The target was sulfur carrier protein ThiS: MQEQRAPIEIVVNGEPRQVSPGQSVGGLVADLGLTNRRIAVEVNEALVPRSDFQAHELAAGDRVEIVHAIGGG

The starting antibody Fv, numbered sequentially along each chain: VH: EVQLVESGGGLVQPGGSLRLSCAASGFTFSFLAMTWVRQAPGKGLEWVSYILSSGSSTYYADSVKGRFTISRDNSKNTLYLQMNSLRAEDTAVYYCARPEVGKVNEAFAVWGQGTLVTVSS VL: DIQMTQSPSSLSASVGDRVTITCQASQDIEDALNWYQQKPGKAPKLLIYDADTLQTGVPSRFSGSGSGTDFTFTISSLQPEDIATYYCQQEDSDSITFGQGTKVEIK

A model of the two together, with the target as the first chain:
Amino acid sequence: MQEQRAPIEIVVNGEPRQVSPGQSVGGLVADLGLTNRRIAVEVNEALVPRSDFQAHELAAGDRVEIVHAIGGG
Amino acid sequence: EVQLVESGGGLVQPGGSLRLSCAASGFTFSFLAMTWVRQAPGKGLEWVSYILSSGSSTYYADSVKGRFTISRDNSKNTLYLQMNSLRAEDTAVYYCARPEVGKVNEAFAVWGQGTLVTVSS
Amino acid sequence: DIQMTQSPSSLSASVGDRVTITCQASQDIEDALNWYQQKPGKAPKLLIYDADTLQTGVPSRFSGSGSGTDFTFTISSLQPEDIATYYCQQEDSDSITFGQGTKVEIK
Repeated sequence: MQEQRAPIEIVVNGEPRQVSPGQSVGGLVADLGLTNRRIAVEVNEALVPRSDFQAHELAAGDRVEIVHAIGGG
Repeated sequence: EVQLVESGGGLVQPGGSLRLSCAASGFTFSFLAMTWVRQAPGKGLEWVSYILSSGSSTYYADSVKGRFTISRDNSKNTLYLQMNSLRAEDTAVYYCARPEVGKVNEAFAVWGQGTLVTVSS
Repeated sequence: DIQMTQSPSSLSASVGDRVTITCQASQDIEDALNWYQQKPGKAPKLLIYDADTLQTGVPSRFSGSGSGTDFTFTISSLQPEDIATYYCQQEDSDSITFGQGTKVEIK
């Protein structure tokens, strides 16, 4: 278990948010209370499939967009 | 002041095309998803299309798929709806709208005044 | 698509009355349901989101409840300015859909 360093800042749906270094998309989704919701997540304009949530590490300056609707585009 | 202003509506023949615009001001447009919702005269609300903040992903109601294209130009703070192959049933007031900043939902907190599209021969 | 059925389609009530509107989803949408007010000639206004959360600046006489498939919108004491059509809207899954609307009038 690594010691946490200074928080990093990301933007979630247009709002700045501080997260721990090493936080994953899955961890963010859990912190937002969305683990059991049907959601789509994009990081820096790229879709992150739910299967990748736990593996996708967030970085400072990441732009995260989370939506409920998933449709054919 | 947060504001959305639609334009580009008008009278068009079936099979024709129109491009609607929605000018945004008073907030950071490039951070937020946007939507179009329409309302036929005397009828209820119908969602049309949704676009993520960068324009990377788009979503459409089945009734408009293949005919309408949502897009945005974040450098101009403008949302667009290109409407092709228009039909009489597309006659409606078209609203642009956006969610609240920082919320993870498709609850539309800010709406424009609407622009009327009439599709008639 | 998820179908949203509102009841009643219209109602008439006196100032001060408690007004209740219901919305039923064709499948479980958890709390992904919003309520809007639309006055004649105006754009819709968001009143309630996530089933029961009051939008900022909306009077406390408006409230929502429910989860899953059955949702209720309540005006605790109807005021003259509440004459409007009210819509529920779901935001779960493949598309966004609205109920057909409930027109509220004063007797």

All structures and outcomes were computational predictions, with nothing measured in a lab.

## Mutant 1: heavy-chain 53, light-chain 92

As far as predicted binding went, heavy-chain serine 53 to threonine with light-chain aspartate 92 to glycine was detrimental. Ser53 had hydrogen-bonded to target Arg63 and Glu65. Threonine held on to Glu65 and packed against it, but exchanged the Arg63 bond for one to Glu42. Light-chain position 92 made no consistent contact either way. The exchange may have been costly, though neither substitution was isolated. The starting sequence remained the working design.

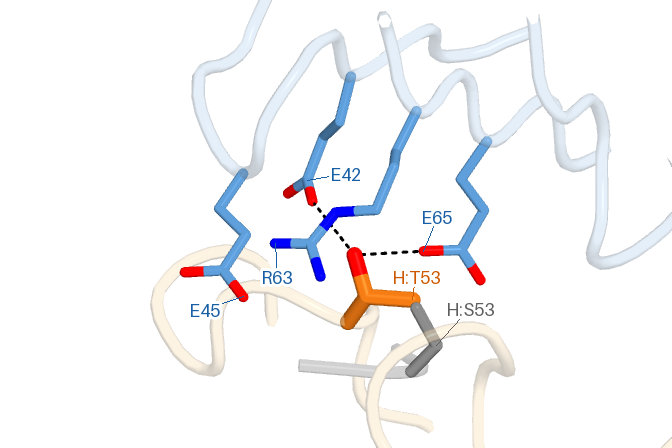
Heavy-chain serine 53 to threonine, with the old side chain gray, the new one orange, and target Glu42, Arg63 and Glu65 blue. In every panel, a dashed line is a polar contact in that particular model; some don't hold up in repeat predictions, and the text doesn't count them.

## Mutant 2: heavy-chain 31 and 102

The predicted outcome of heavy-chain phenylalanine 31 to leucine and glycine 102 to serine was a loss of engagement. Leu31 still lay against target Gly14 and added a backbone hydrogen bond. In CDR-H3, Ser102 bonded to target Glu15 but gave up glycine's backbone pairing with Asn13, which may have mattered more. The salt bridge to target Arg38 also passed from light-chain Asp94 to Asp92.

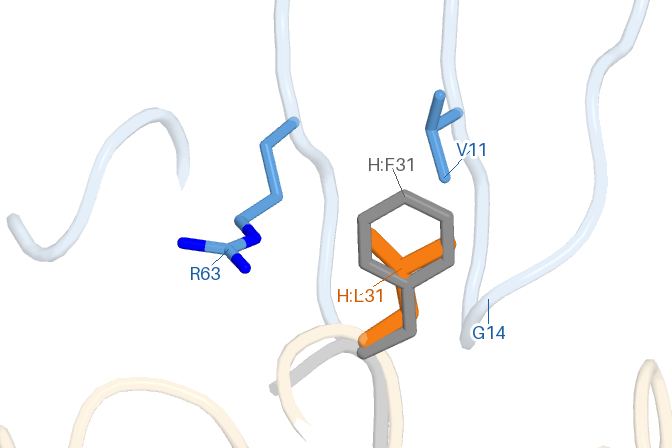
Heavy-chain phenylalanine 31 to leucine, with target Val11, Gly14 and Arg63.

## Mutant 3: heavy-chain 32 and 102

With heavy-chain leucine 32 to glutamate and glycine 102 to arginine present, the binder's hold was predicted to loosen sharply. Leu32 had only grazed target Asn13 and Glu65. The mutant could not be placed reliably, so its contacts were unknown. An acid near Glu65 and a bulky replacement for glycine beside Asn13 were both plausible liabilities.

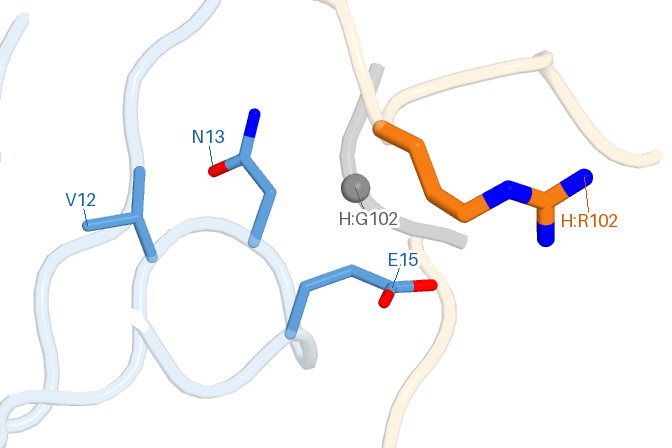
Heavy-chain glycine 102 to arginine, with target Val12, Asn13 and Glu15.

## Mutant 4: heavy-chain 53 and 104

The form carrying heavy-chain serine 53 to histidine and valine 104 to serine was predicted to bind far worse than the working design. No dependable arrangement of the complex emerged. Val104 had rested against target Leu34 and Ile66, a hydrophobic patch that serine would probably cover poorly, while histidine may have been too large for the space beside target Glu65.

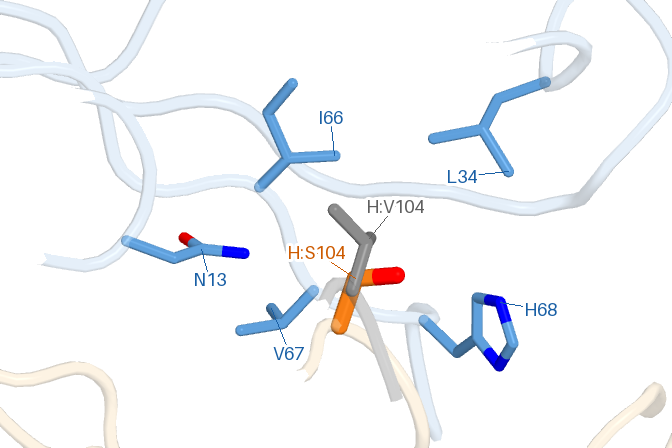
Heavy-chain valine 104 to serine, with target Leu34, Ile66 and His68.

## Mutant 5: heavy-chain 53 and 106

Predicted binding under heavy-chain serine 53 to threonine and glutamate 106 to asparagine was impaired. Thr53 again traded target Arg63 for Glu42, which lost its bond from heavy-chain Ser56. Glu106 had lain against target His68 and hydrogen-bonded to its backbone, whereas Asn106 met Ile70 instead. The shorter, neutral side chain seemed less able to hold His68.

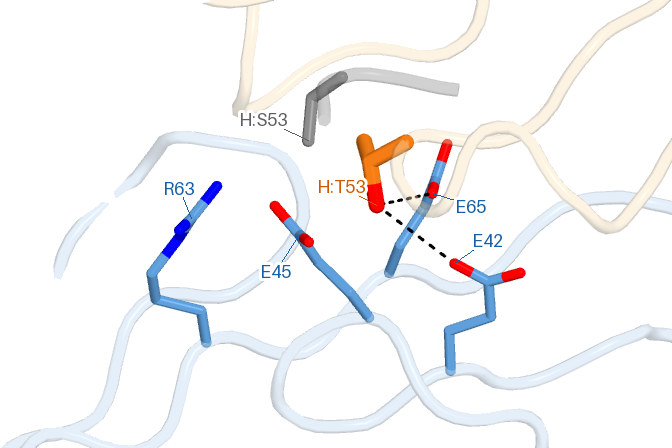
Heavy-chain serine 53 to threonine, with target Glu42, Arg63 and Glu65.

## Mutant 6: heavy-chain 54 and 59

Heavy-chain serine 54 to tyrosine and tyrosine 59 to methionine left the binder's predicted potency about the same. Tyr54 spread beyond target Glu45 to Asn44 and Arg63. Met59 retained target Ile70 but not Gly71, and heavy-chain Ser56 lost its bond to target Glu42. Gains and losses may have cancelled, and the pair was not adopted.

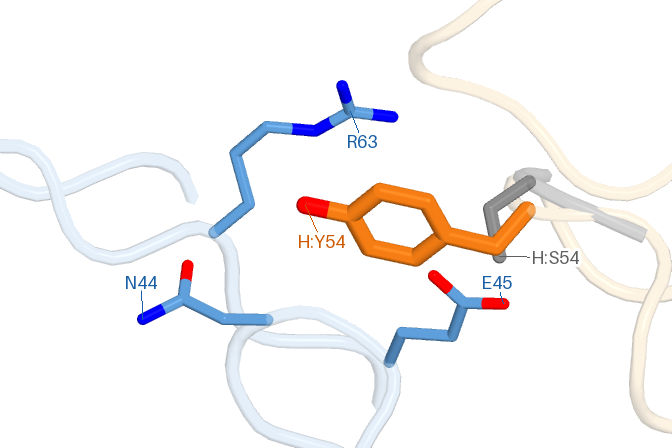
Heavy-chain serine 54 to tyrosine, with target Asn44, Glu45 and Arg63.

## Mutant 7: heavy-chain 52 and 59

For modelled binding, heavy-chain leucine 52 to histidine with tyrosine 59 to glycine was strongly detrimental. His52 kept leucine's packing against target Glu42, Glu65 and Val67, even adding hydrogen bonds to the acids. Gly59, however, scarcely reached target Ile70, and heavy-chain Glu106 came away from target His68. The new bonds, and a new contact between light-chain Ile96 and Ile70, apparently could not compensate.

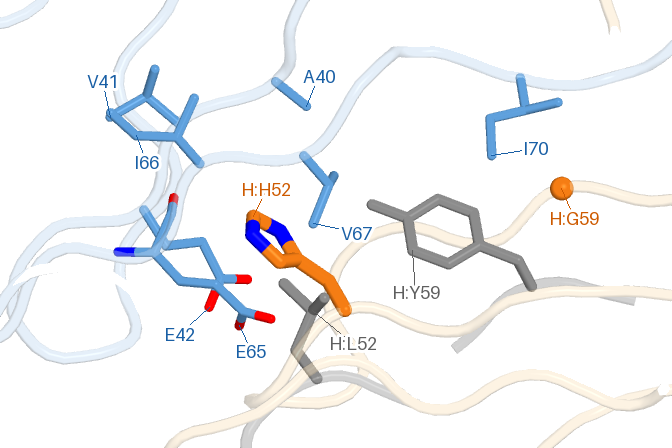
Heavy-chain leucine 52 to histidine and tyrosine 59 to glycine, with target Glu42, Glu65, Val67 and Ile70.

## Mutant 8: heavy-chain 54 and 102

The computed result of heavy-chain serine 54 to glutamate and glycine 102 to serine was a large loss of engagement. The structure was too uncertain to read. Ser54 had sat against target Glu45, so charge repulsion was a reasonable suspicion. That would fit the tolerance of uncharged tyrosine in mutant 6 and the milder loss with Ser102 in mutant 2.

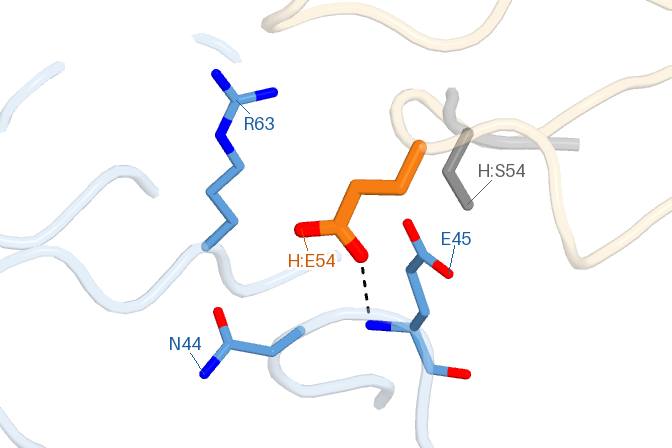
Heavy-chain serine 54 to glutamate, with target Asn44, Glu45 and Arg63.

## Mutant 9: heavy-chain 57, light-chain 32

With heavy-chain serine 57 to threonine and light-chain alanine 32 to leucine present, the binder's hold was predicted to tighten. Thr57 preserved serine's hydrogen bond to target Glu42, although neighbouring Ser56 lost its own. In CDR-L1, Ala32 had hardly reached target Arg37, while the longer leucine settled against both Arg37 and His68. Filling that space was the likelier, though unproven, source of the gain. This became the working design.

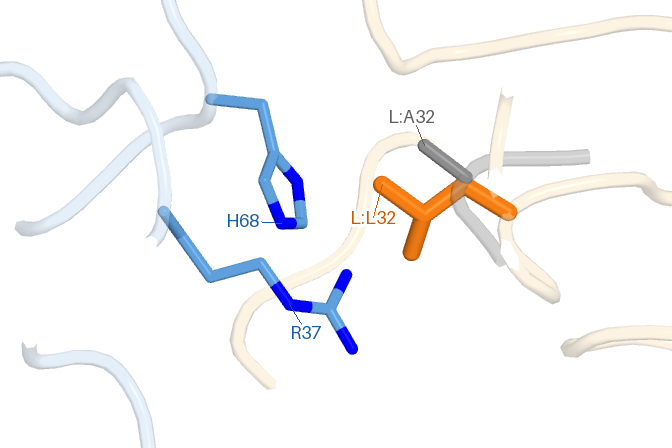
Light-chain alanine 32 to leucine, with target Arg37 and His68.

## Mutant 10: heavy-chain 31 and 106

The form with heavy-chain phenylalanine 31 to glycine and glutamate 106 to leucine performed far worse in prediction than the working design. Without its ring, position 31 only brushed target Asn13 and Gly14. Leucine's side chain could not reproduce glutamate's hydrogen bonds to target His68 and lay against Ile70 instead. Heavy-chain Ser30 also lost its backbone bond to target Arg63, so both loops probably contributed.

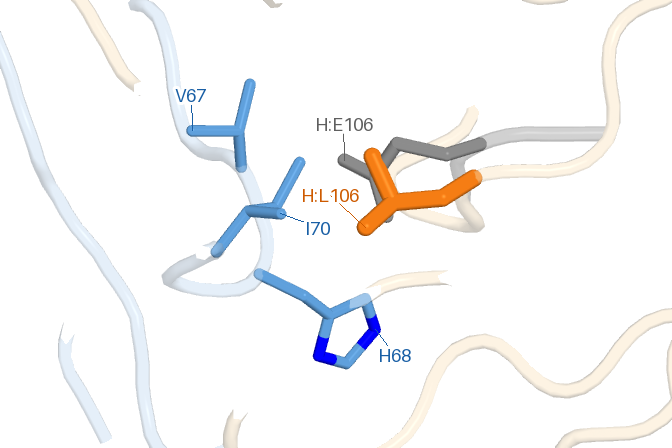
Heavy-chain glutamate 106 to leucine, with target Val67, His68 and Ile70.

## Mutant 11: heavy-chain 31, light-chain 91

Modelled binding under heavy-chain phenylalanine 31 to histidine and light-chain glutamate 91 to serine was improved. Position 31 kept a ring but shifted from target Gly14 to Arg63, while position 91 still only skimmed target His68. Elsewhere, heavy-chain Tyr50 gained contact with target Val67, and light-chain Ile96 with target Ile70, suggesting a closer fit over this hydrophobic stretch. Both substitutions entered the working design, their separate shares unknown.

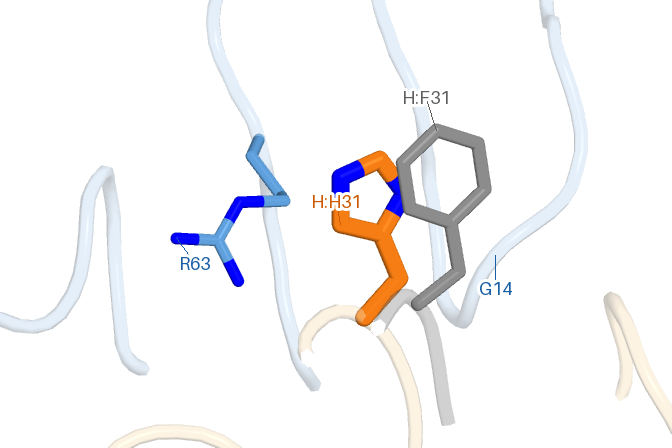
Heavy-chain phenylalanine 31 to histidine, with target Gly14 and Arg63.

## Mutant 12: heavy-chain 33 and 106

Heavy-chain alanine 33 to glycine and glutamate 106 to asparagine rendered the binder less potent in prediction. Gly33 preserved the backbone bond to target Glu65. Asn106 still bonded to the backbone of target His68 but lost glutamate's further bonding there and its packing against Val67 and His68. Light-chain Leu32 also left target Arg37. Added contacts from heavy-chain Leu32 and Val104 apparently fell short of replacing these.

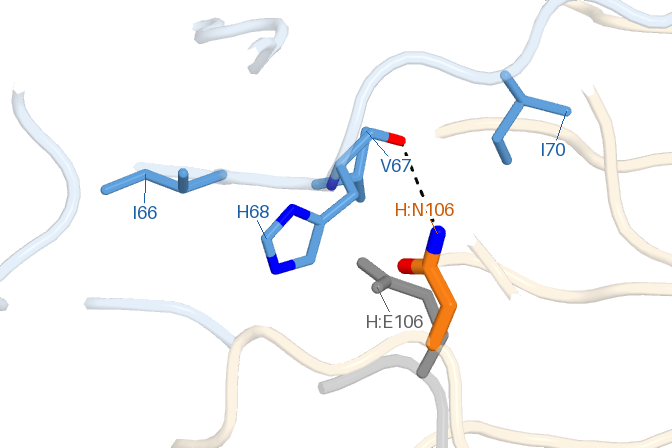
Heavy-chain glutamate 106 to asparagine, with target Val67, His68 and Ile70.

## Mutant 13: heavy-chain 53 and 106

In terms of expected binding, heavy-chain serine 53 to threonine with glutamate 106 to asparagine, now on the updated working design, was severely detrimental. Thr53 kept its bonds to target Glu65 and added packing, but Asn106 was left barely in reach of target Val67, His68 and Ile70. Heavy-chain Ser30 and Tyr50 and light-chain Leu32 also lost contacts. Position 106 was the stronger suspect, though the contacts did not settle why the loss exceeded that of mutant 5.

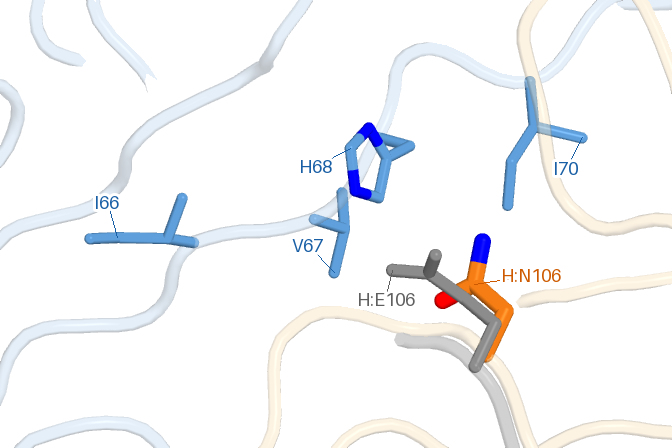
Heavy-chain glutamate 106 to asparagine, with target Ile66, Val67 and His68.

## Mutant 14: heavy-chain 106, light-chain 92

The predicted effect of heavy-chain glutamate 106 to asparagine and light-chain aspartate 92 to glycine was weaker engagement. Asn106 again forfeited the hydrogen bonds to target His68, while Gly92 gave up only a glancing contact with that residue. Heavy-chain Val104 gained a backbone bond to His68, which seemed an insufficient substitute for glutamate's.

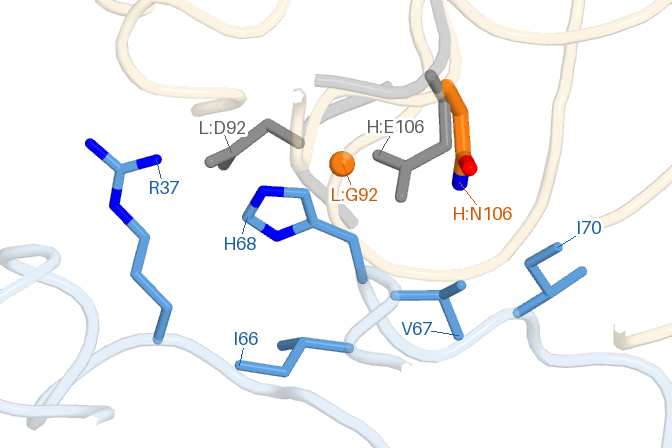
Heavy-chain glutamate 106 to asparagine and light-chain aspartate 92 to glycine, with target Arg37, Val67 and His68.

## Mutant 15: heavy-chain 50 and 102

Given heavy-chain tyrosine 50 to phenylalanine and glycine 102 to glutamine, the modelled hold on the target loosened greatly. Phe50 covered target Val67 and Ile70 as tyrosine had. Gln102 made no lasting contact, and its neighbours suffered too: Val101 left target Gly14, and Lys103 lost its backbone bond to target Asn13. This suggested that CDR-H3 relied on glycine's small size or backbone freedom.

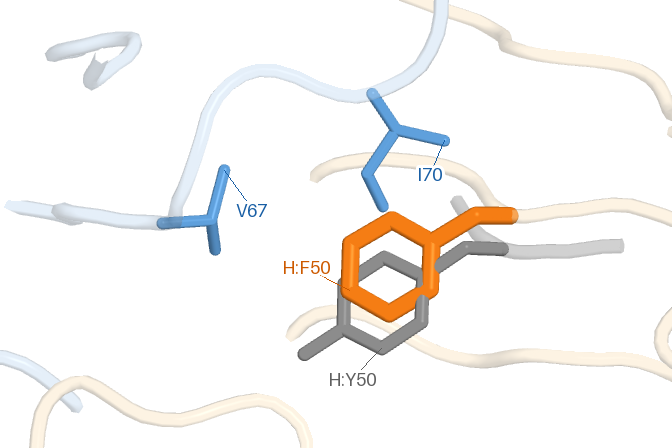
Heavy-chain tyrosine 50 to phenylalanine, with target Val67 and Ile70.

## Mutant 16: heavy-chain 31 and 102

The version with heavy-chain histidine 31 to glycine and glycine 102 to alanine was computed to bind far worse than the working design. Gly31 lost the ring's contact with target Arg63, and adjacent Ser30 lost its bond there. Ala102 touched target Glu15 but no longer paired with Asn13. Even a methyl group seemed to disturb that pairing, although position 31 may have shared the cost.

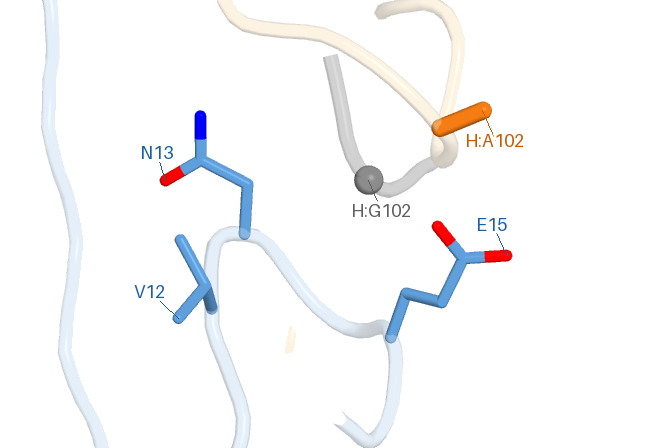
Heavy-chain glycine 102 to alanine, with target Val12, Asn13 and Glu15.

## Mutant 17: heavy-chain 33 and 53

Predicted binding under heavy-chain alanine 33 to glycine and serine 53 to threonine was improved. Both positions kept their hydrogen bonds to target Glu65, and threonine added packing against it. Heavy-chain Ser54 gained a backbone bond to target Glu42, and heavy-chain Val104 reached target Val67, although heavy-chain Ser30 lost its bond to target Arg63 and light-chain Glu30 its packing against target Arg37.

Each substitution had earlier appeared in losing mutants with other partners. Removing alanine's methyl group may have made room for threonine's, or those partners may have caused the losses. Unlike in mutants 1 and 5, Ser53 also had no Arg63 bond left to lose. Both substitutions were kept.

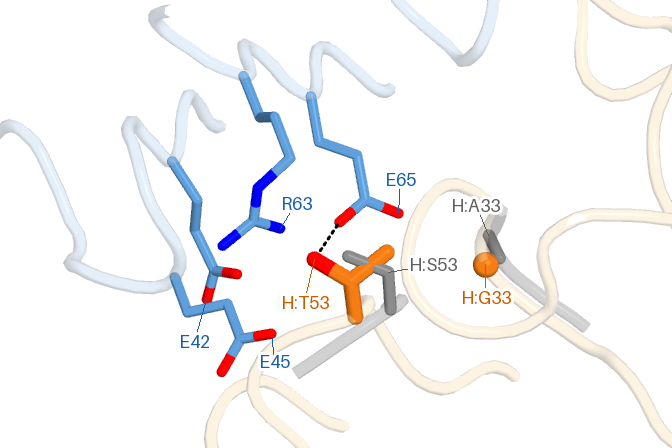
Heavy-chain serine 53 to threonine and alanine 33 to glycine, with target Glu42, Arg63 and Glu65.

## The final design and what ThiS favored

Mutant 17 was the best overall, with a confidently modelled interface and far better predicted binding than the start. It carried heavy-chain His31, Gly33, Thr53 and Thr57, and light-chain Leu32 and Ser91.

Its sequence: VH: EVQLVESGGGLVQPGGSLRLSCAASGFTFSHLGMTWVRQAPGKGLEWVSYILTSGSTTYYADSVKGRFTISRDNSKNTLYLQMNSLRAEDTAVYYCARPEVGKVNEAFAVWGQGTLVTVSS VL: DIQMTQSPSSLSASVGDRVTITCQASQDIEDLLNWYQQKPGKAPKLLIYDADTLQTGVPSRFSGSGSGTDFTFTISSLQPEDIATYYCQQSDSDSITFGQGTKVEIK

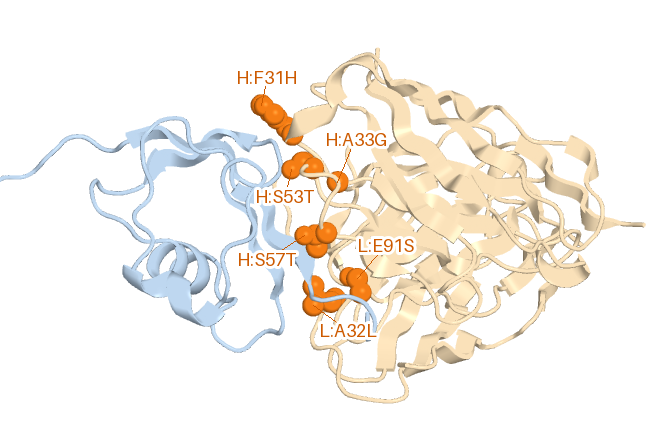
The final complex, with the target pale blue, the binder pale orange, and side chains that differ from the start as orange spheres.

The predictions favored leaving heavy-chain CDR-H3 intact: glycine at 102 for backbone pairing with target Asn13, hydrophobic valine at 104 against Leu34 and Ile66, and glutamate at 106 to hydrogen-bond with His68. Every mutant that altered one of these fared worse, though always alongside a second substitution.

Target Glu42 and Glu65 were best served by small hydroxyl side chains at heavy-chain 53, 54 and 57, with the backbone of position 33. Target Val67 and Ile70 favored aromatic or aliphatic cover from heavy-chain Trp47, Tyr50, Leu52 and Tyr59 and light-chain Ile96. The best design also set heavy-chain His31 against target Arg63 and light-chain Leu32 against target His68, while acidic light-chain Glu30, Asp92 and Asp94 met target Arg37 and Arg38.

On the heavy chain, the predictions argued against any side chain at 102, asparagine or leucine at 106, glycine in place of the rings at 31 and 59, and, less certainly, acids at 32 or 54, histidine at 53 and serine at 104.